# Side-chain changes in a minibinder against a DUF3806 protein

The target is a DUF3806 domain-containing protein from Bacillaceae, and the sequence used here may be one domain of it.

Target sequence: MQENWVVYQDDLKVRELKRDEMDEIKQLSELCKGKLNLTDSDDDLKSLDTIKLALGNYRDNEIKDDEVVEIAFEIGSLYGTIIEKEYGWKWMHVEKNDNKGYCVVSEDNKFCCPVHNYIYTILTDIDKSNNVKLLFNMLEVIHKEKANGLYNFIS

The site is mostly helical, with a hydrophobic patch bordered by polar and charged side chains. An 86-residue minibinder meets it with two helices.

Starting design: MSESEKKEVVFEIFINSVRIIAMAKEKGFDPKEVIKLLEIMNELFWKVKKGGEITLEEIEKIDDSKMPEEIHKDLKEAIKKLKELL

In silico complex, binder last:
């Protein structure tokens, strides 16, 4: 499957995810649900409570560096999938200035959340708040704010 | 108190939360104290989203004394509305 980049001025390019990338995200999200003992009957508020508790426990137990990246992809994929389901945001690959990676992007393209990097930062930076529930609620209303340009990063 | 009125209070507070964070970034305020307060308020509203109730004691523990003056009035009005729901 070919990549269809949209190139903007000012070091910004974006594309939709390819089928194999979306399949990987779905696989990582389902793996995360299994590891966290979540089922399809658990609502997204329960899932987010569980994610917050899991991140707290991981921070307290000083997990290995190679496990941190794996956990960030797993939890980030589940978290982004919840955002996609609840708010209608879309998965995209965003490159803006020096930042690149998978994001969930608001319908109007004004905001994007680099969920994997966001979770990674919670796991690795003691000064980063474990605010996954607060951020989730803020995304519900952030599109009503005025923004300069597109693909403004939120984390 | 009706479910619709609870939802209105929740939206008002989260709209104010977005404004507070945006103003903190724009004005160069220390985001740590703002985020700490917003986390506390967010836990109370998480209970409301789940159909639970907030106690007057929980609302009275909200310390907004360190908030930027530009948004402090809106925060005080939101807290008053929460108290009226009890």

Binder helix 1 lies along target M138, V141 and I142, while helix 2 covers target K133, L134 and N137 and reaches L45 and D49. All structures and binding effects here are computed rather than measured, so they may be mistaken.

## Candidate 1: L38->M

Binder L38, in helix 2, rests against target L134. With methionine there, the candidate is predicted to bind worse than the starting design, which remains the running best. No reliable pose emerges, so new contacts cannot be read. Branched leucine may fit L134 better than a longer, more flexible chain.

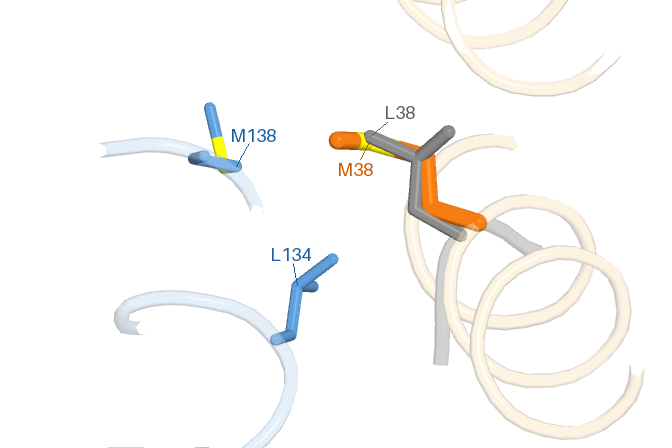
L38->M near target L134 and M138, with the old side chain in gray, the new one in orange and target residues in blue. Only one of the repeated predictions is pictured each time, with dashes for its possible hydrogen bonds; only those that persist from model to model count as bonds in the text.

## Candidate 2: F14->L

In helix 1, binder F14 contacts target N137 and V141. The leucine variant is predicted to bind far better and becomes the running best. L14 keeps both partners, although binder K49 loses its salt bridge to target E140. A compact aliphatic side chain probably fits this spot more easily than a ring.

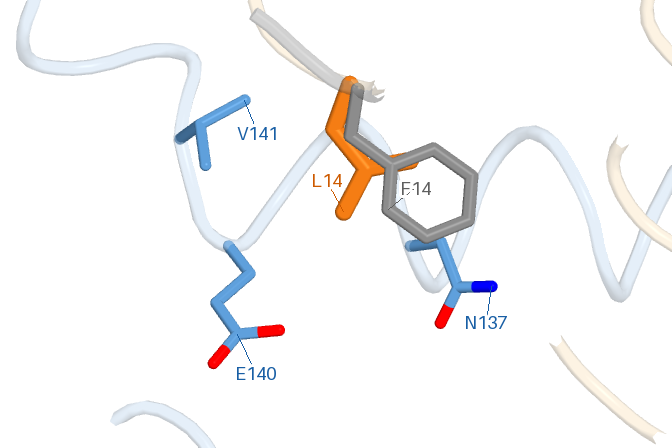
F14->L beside target N137, E140 and V141.

## Candidate 3: L14->I, W46->E and K50->E

Binder L14 touches target N137 and V141. Binder W46 lies against target L45, L48, K133, F136 and N137 and hydrogen-bonds to D49, while binder K50 touches target L45 and pairs with D49. This candidate is predicted to bind far worse than the running best and is dropped.

I14 adds target M138, but E46 retains only K133 contact and a hydrogen bond to N137, and E50 puts negative charge beside target D49. Lost packing and repulsion are plausible causes, though their shares cannot be separated.

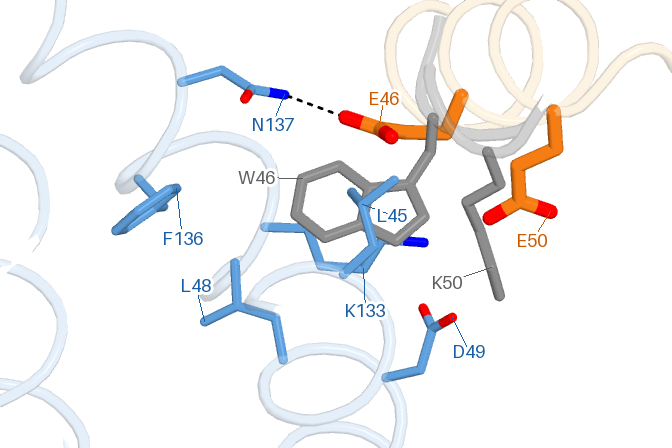
W46->E and K50->E among target L45, D49, K133 and N137.

## Candidate 4: V18->R

Binder V18, in helix 1, sits against target M138, I142 and E145. With arginine, the design is predicted to bind worse, so valine stays. R18 keeps those contacts and forms a salt bridge to E145, but binder R19 loses its own. The change seems merely to swap ion pairs while placing charge beside hydrophobic residues.

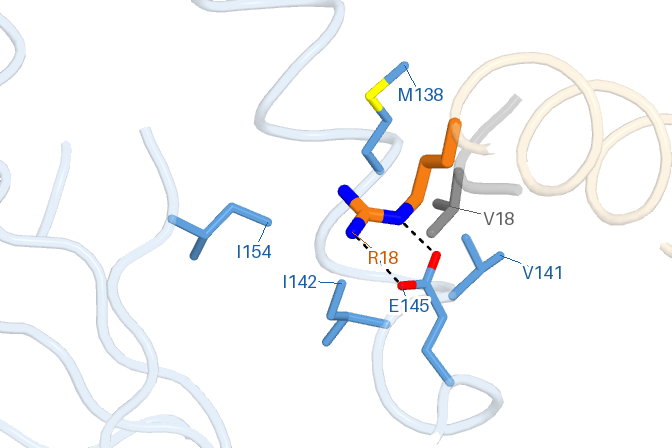
V18->R near target M138, I142 and E145.

## Candidate 5: W46->E

Binder W46, which spans target L45, L48, K133, F136 and N137 and hydrogen-bonds to D49, now changes alone. The result is predicted to bind far worse and is set aside. Its placement on the target is uncertain. In this design, glutamate apparently cannot compensate for losing the ring's contacts.

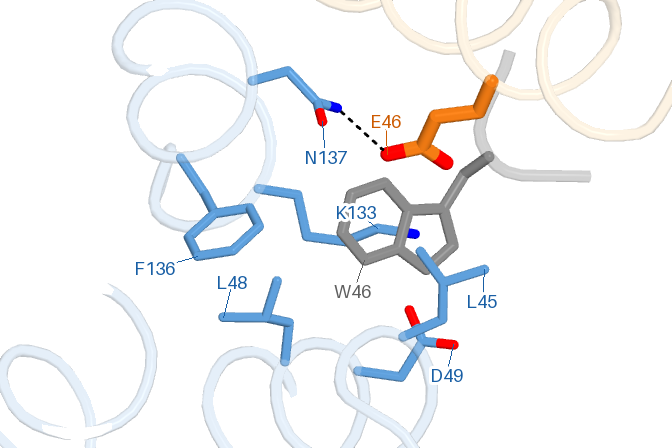
W46->E with target L45, L48, D49, K133, F136 and N137.

## Candidate 6: K49->W

On helix 2, binder K49 touches target L45 and hydrogen-bonds to N137. The tryptophan variant is predicted to bind far worse, leaving the running best unchanged. There is no dependable pose to inspect, but a bulky ring may be hard to accommodate where slender lysine makes a polar contact.

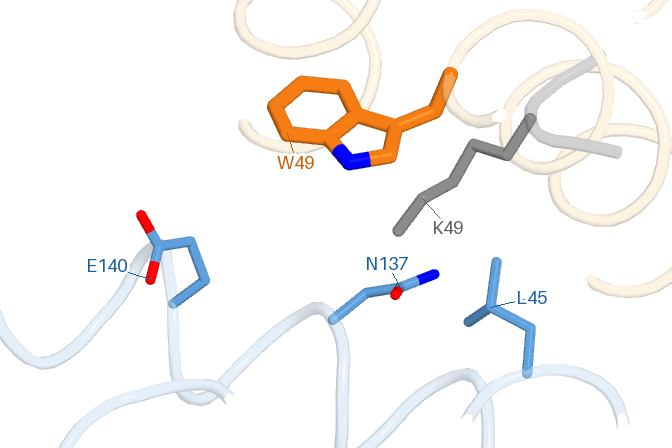
K49->W near target L45, N137 and E140.

## Candidate 7: L14->M

Binder L14 lies against target N137 and V141. Methionine gives a candidate predicted to bind far worse, and leucine is retained. M14 contacts target L134 instead, while binder F45 gains contact with N137 and binder K49 regains its bridge to E140. Since both side chains are hydrophobic, leucine's shape is probably what matters.

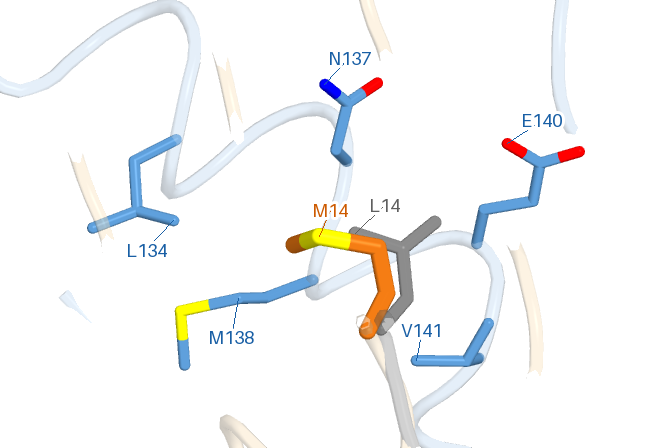
L14->M among target L134, N137, M138 and V141.

## Candidate 8: F11->K

Binder F11, in helix 1, leans on target E140 and V141. With lysine, the design is predicted to bind far better and takes over as the running best. K11 still touches V141 and forms a salt bridge with E140, as does binder K49. A flexible, polar side chain may suit this charged edge better than an aromatic ring.

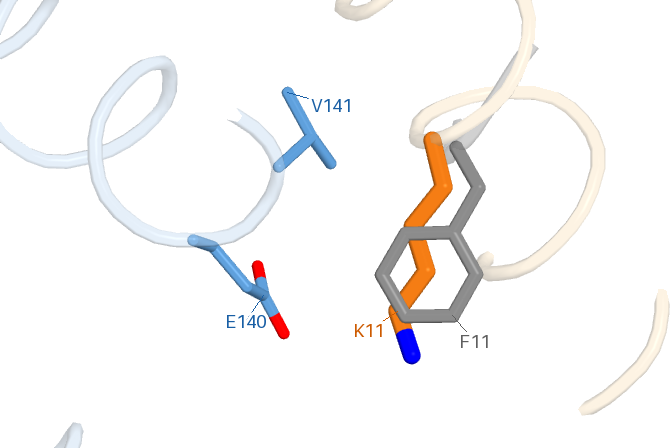
F11->K beside target E140 and V141.

## Candidate 9: W46->K

Binder W46 contacts target L45, L48, D49, K133, F136 and N137, with its hydrogen bond to D49 intact. The lysine variant is predicted to bind far worse and is not kept. Its binding pose is unresolved. Lysine lacks the ring's broad surface and might also be repelled by target K133.

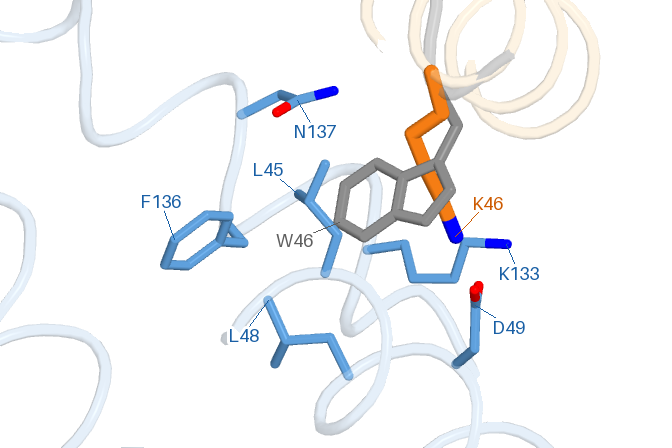
W46->K, laid onto the earlier design's pose, near target L45, D49, K133 and F136.

## Candidate 10: L14->F, E39->K and K50->I

Binder L14 touches target N137. Binder E39 hydrogen-bonds to target S129 and contacts N131 and L134, and binder K50 meets target L45 and D49. Together, the changes yield a design predicted to bind far worse, and none is carried forward.

F14 spreads across target L134, N137, M138 and V141, K39 has no lasting contact, and I50 keeps target L45 without the D49 salt bridge. Binder V18, I21 and K32 also lose interactions. The ring may displace helix 1, consistent with candidate 2, but the lost polar contacts could matter too.

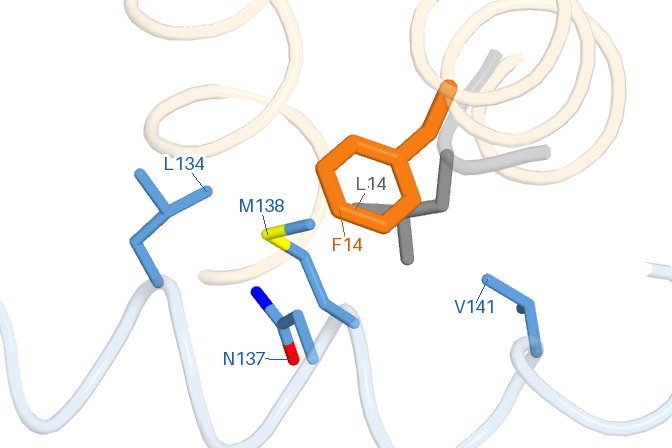
L14->F among target L134, N137, M138 and V141.

## Candidate 11: I15->L, S17->F and F45->V

In binder helix 1, I15 contacts target V141 and K144, while S17 has no consistent partner. Binder F45, in helix 2, only grazes target N137. The combination is predicted to bind better, and all three changes enter the running best.

L15 and V45 have the same partners as before, while F17 reaches target L134 and M138. Binder K11 loses its bridge to target E140, and binder E39 its hydrogen bond to S129. Extra hydrophobic coverage could explain the gain, but no change is tested alone.

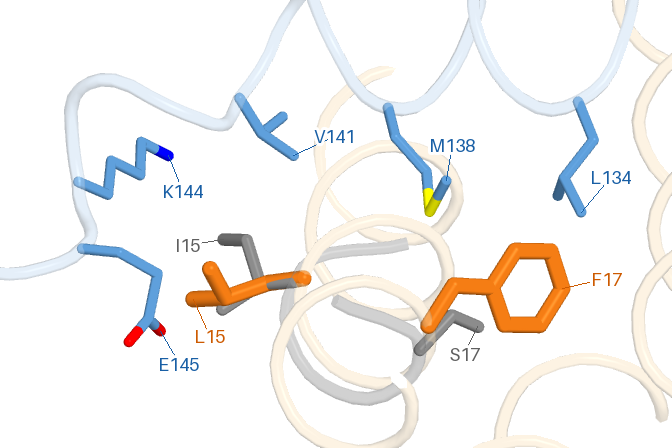
I15->L and S17->F along target L134, M138, V141 and K144.

## Candidate 12: K11->E, L15->K and W46->L

Binder K11 touches target V141, binder L15 meets V141 and K144, and binder W46 holds its broad patch around target D49 and F136. Predicted to bind worse, this candidate does not replace the running best.

E11 pairs with target K144 but sits near acidic E140, and K15 brings positive charge close to K144. L46 keeps target L45, K133 and N137 but loses L48, D49 and F136. Repulsion and reduced packing may both contribute.

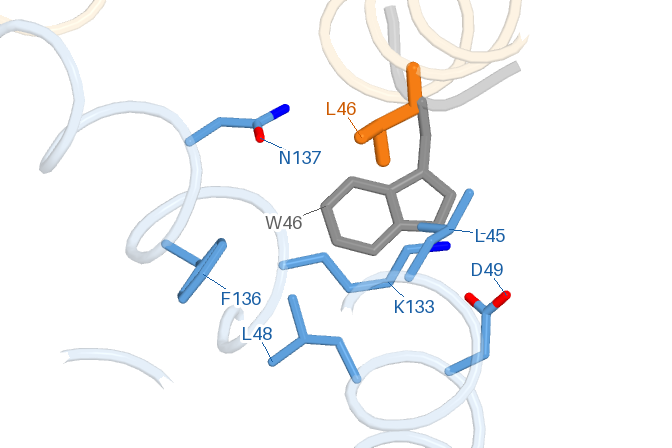
W46->L with target L45, L48, D49, K133, F136 and N137.

## Candidate 13: K32->M

Binder K32, early in helix 2, lies against target D127 and forms a salt bridge with it. The methionine variant is predicted to bind about as well, and the running best stands. M32 keeps the contact without the charge pair, suggesting that this bridge to a target loop contributes little.

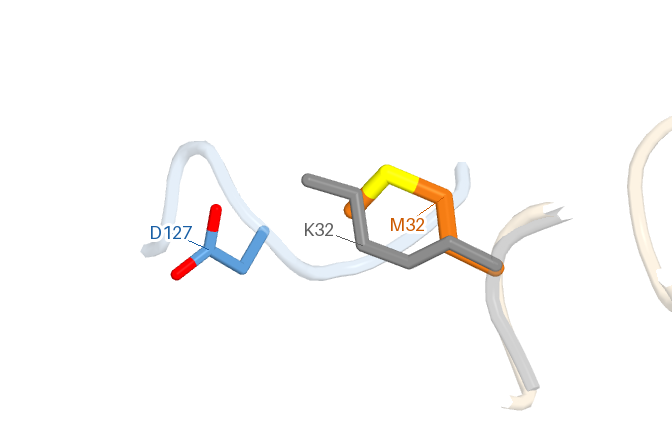
K32->M beside target D127.

## Candidate 14: K11->E

Binder K11, touching only target V141, now changes alone. Predicted binding is about the same, so lysine stays. E11 keeps V141 and bridges to target K144, perhaps offsetting its closeness to E140. Tolerance of either charge suggests that candidate 8 gains largely from replacing the ring, and that candidate 12's setback involves its other changes.

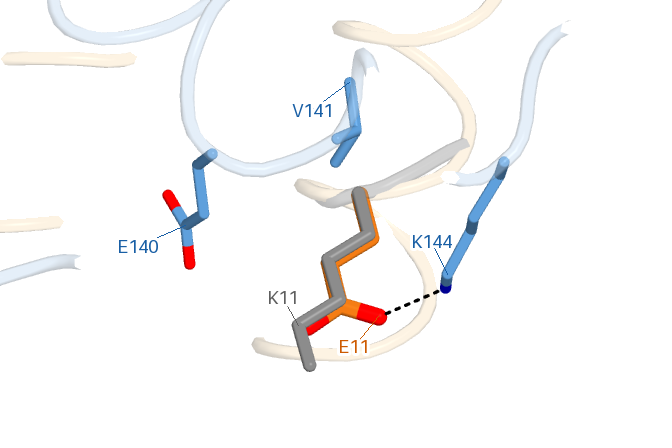
K11->E near target E140, V141 and K144.

## Candidate 15: P31->L

Binder P31, near the start of helix 2, makes no sustained contact with the target. Leucine leaves predicted binding essentially unchanged and is not adopted. L31 also finds no steady partner, which likely explains the tolerance, although binder N42 loses its hydrogen bond to the backbone of target K133.

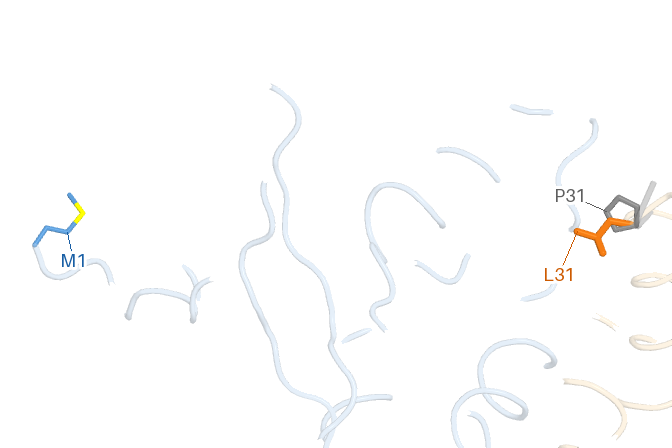
P31->L with target M1.

## Candidate 16: W46->D

Binder W46 still covers target L45, L48, D49, K133, F136 and N137. With aspartate, the design is predicted to bind about as well as the running best, which keeps tryptophan.

D46 forms a salt bridge with target K133 and a hydrogen bond to N137. Binder E39 regains its bond to target S129, while binder N42 loses its bond to the K133 backbone. Polar contacts may compensate for the ring, but they do not fully explain the contrast with glutamate. Chain length could matter, as could the binder changes adopted since then.

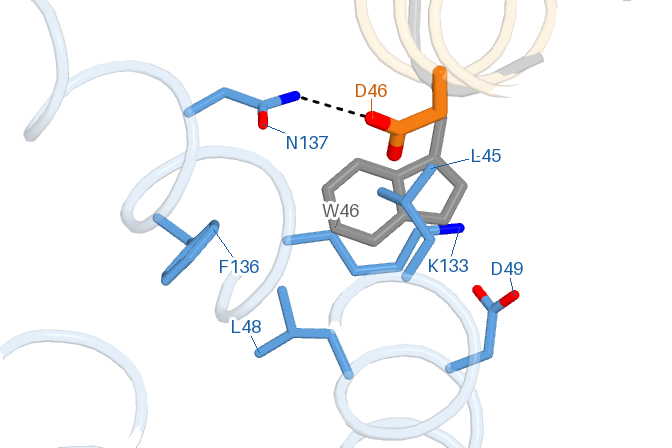
W46->D among target L45, D49, K133, F136 and N137.

## Candidate 17: E39->D

Binder E39, in helix 2, pairs with target K52 and contacts N131 and L134. The shorter acid makes no appreciable difference to predicted binding, so glutamate remains. D39 keeps K52 and N131, loses L134 and hydrogen-bonds to target S129, apparently an even trade.

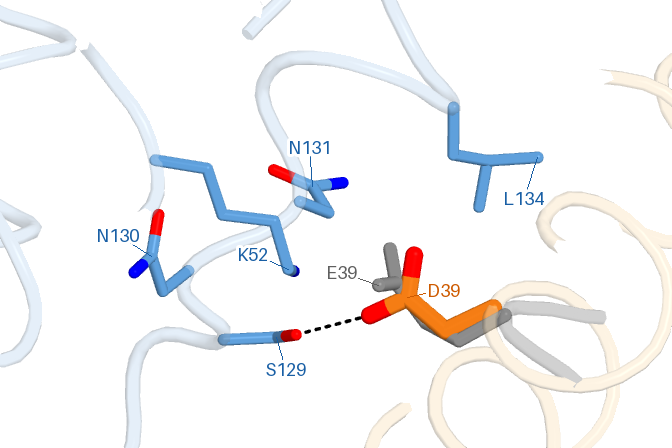
E39->D near target K52, S129, N131 and L134.

## The final design

Candidate 11 is the best overall, carrying F11->K, F14->L, I15->L, S17->F and F45->V. It is predicted to bind far better than the starting design, and its interface is modelled with confidence.

Final sequence: MSESEKKEVVKEILLNFVRIIAMAKEKGFDPKEVIKLLEIMNELVWKVKKGGEITLEEIEKIDDSKMPEEIHKDLKEAIKKLKELL

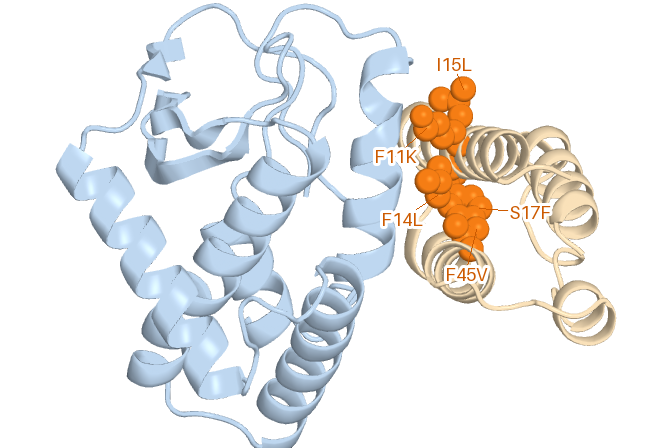
The whole final complex, with the target in pale blue, the binder in pale orange and side chains that differ from the start as orange spheres.

## What this target wants from a binder

The predictions favor well-fitted hydrophobic side chains over target L134, M138, V141 and I142. Binder position 14 prefers leucine to phenylalanine or methionine, position 18 prefers valine to arginine, and position 38 prefers leucine to methionine. Binder L15 and F17 also cover this patch, though they are supported only as a group with V45. At binder position 11, between target E140 and K144, lysine is favored over phenylalanine, and glutamate serves about as well.

On helix 2, the favored design places N42 and K49 against target N137, an acid at position 39 near target K52, and K50 opposite target D49. Binder W46 supplies broad packing and a hydrogen bond. Of its replacements, only aspartate matches it in predicted binding, and it is tested only in the final design. Binder positions 31 and 32 appear tolerant.

The predictions argue against glutamate or lysine at binder position 46 and tryptophan at 49. Less firmly, because the evidence comes from combined changes, they discourage an acid at binder position 50 beside target D49 and a lysine at position 15 beside target K144.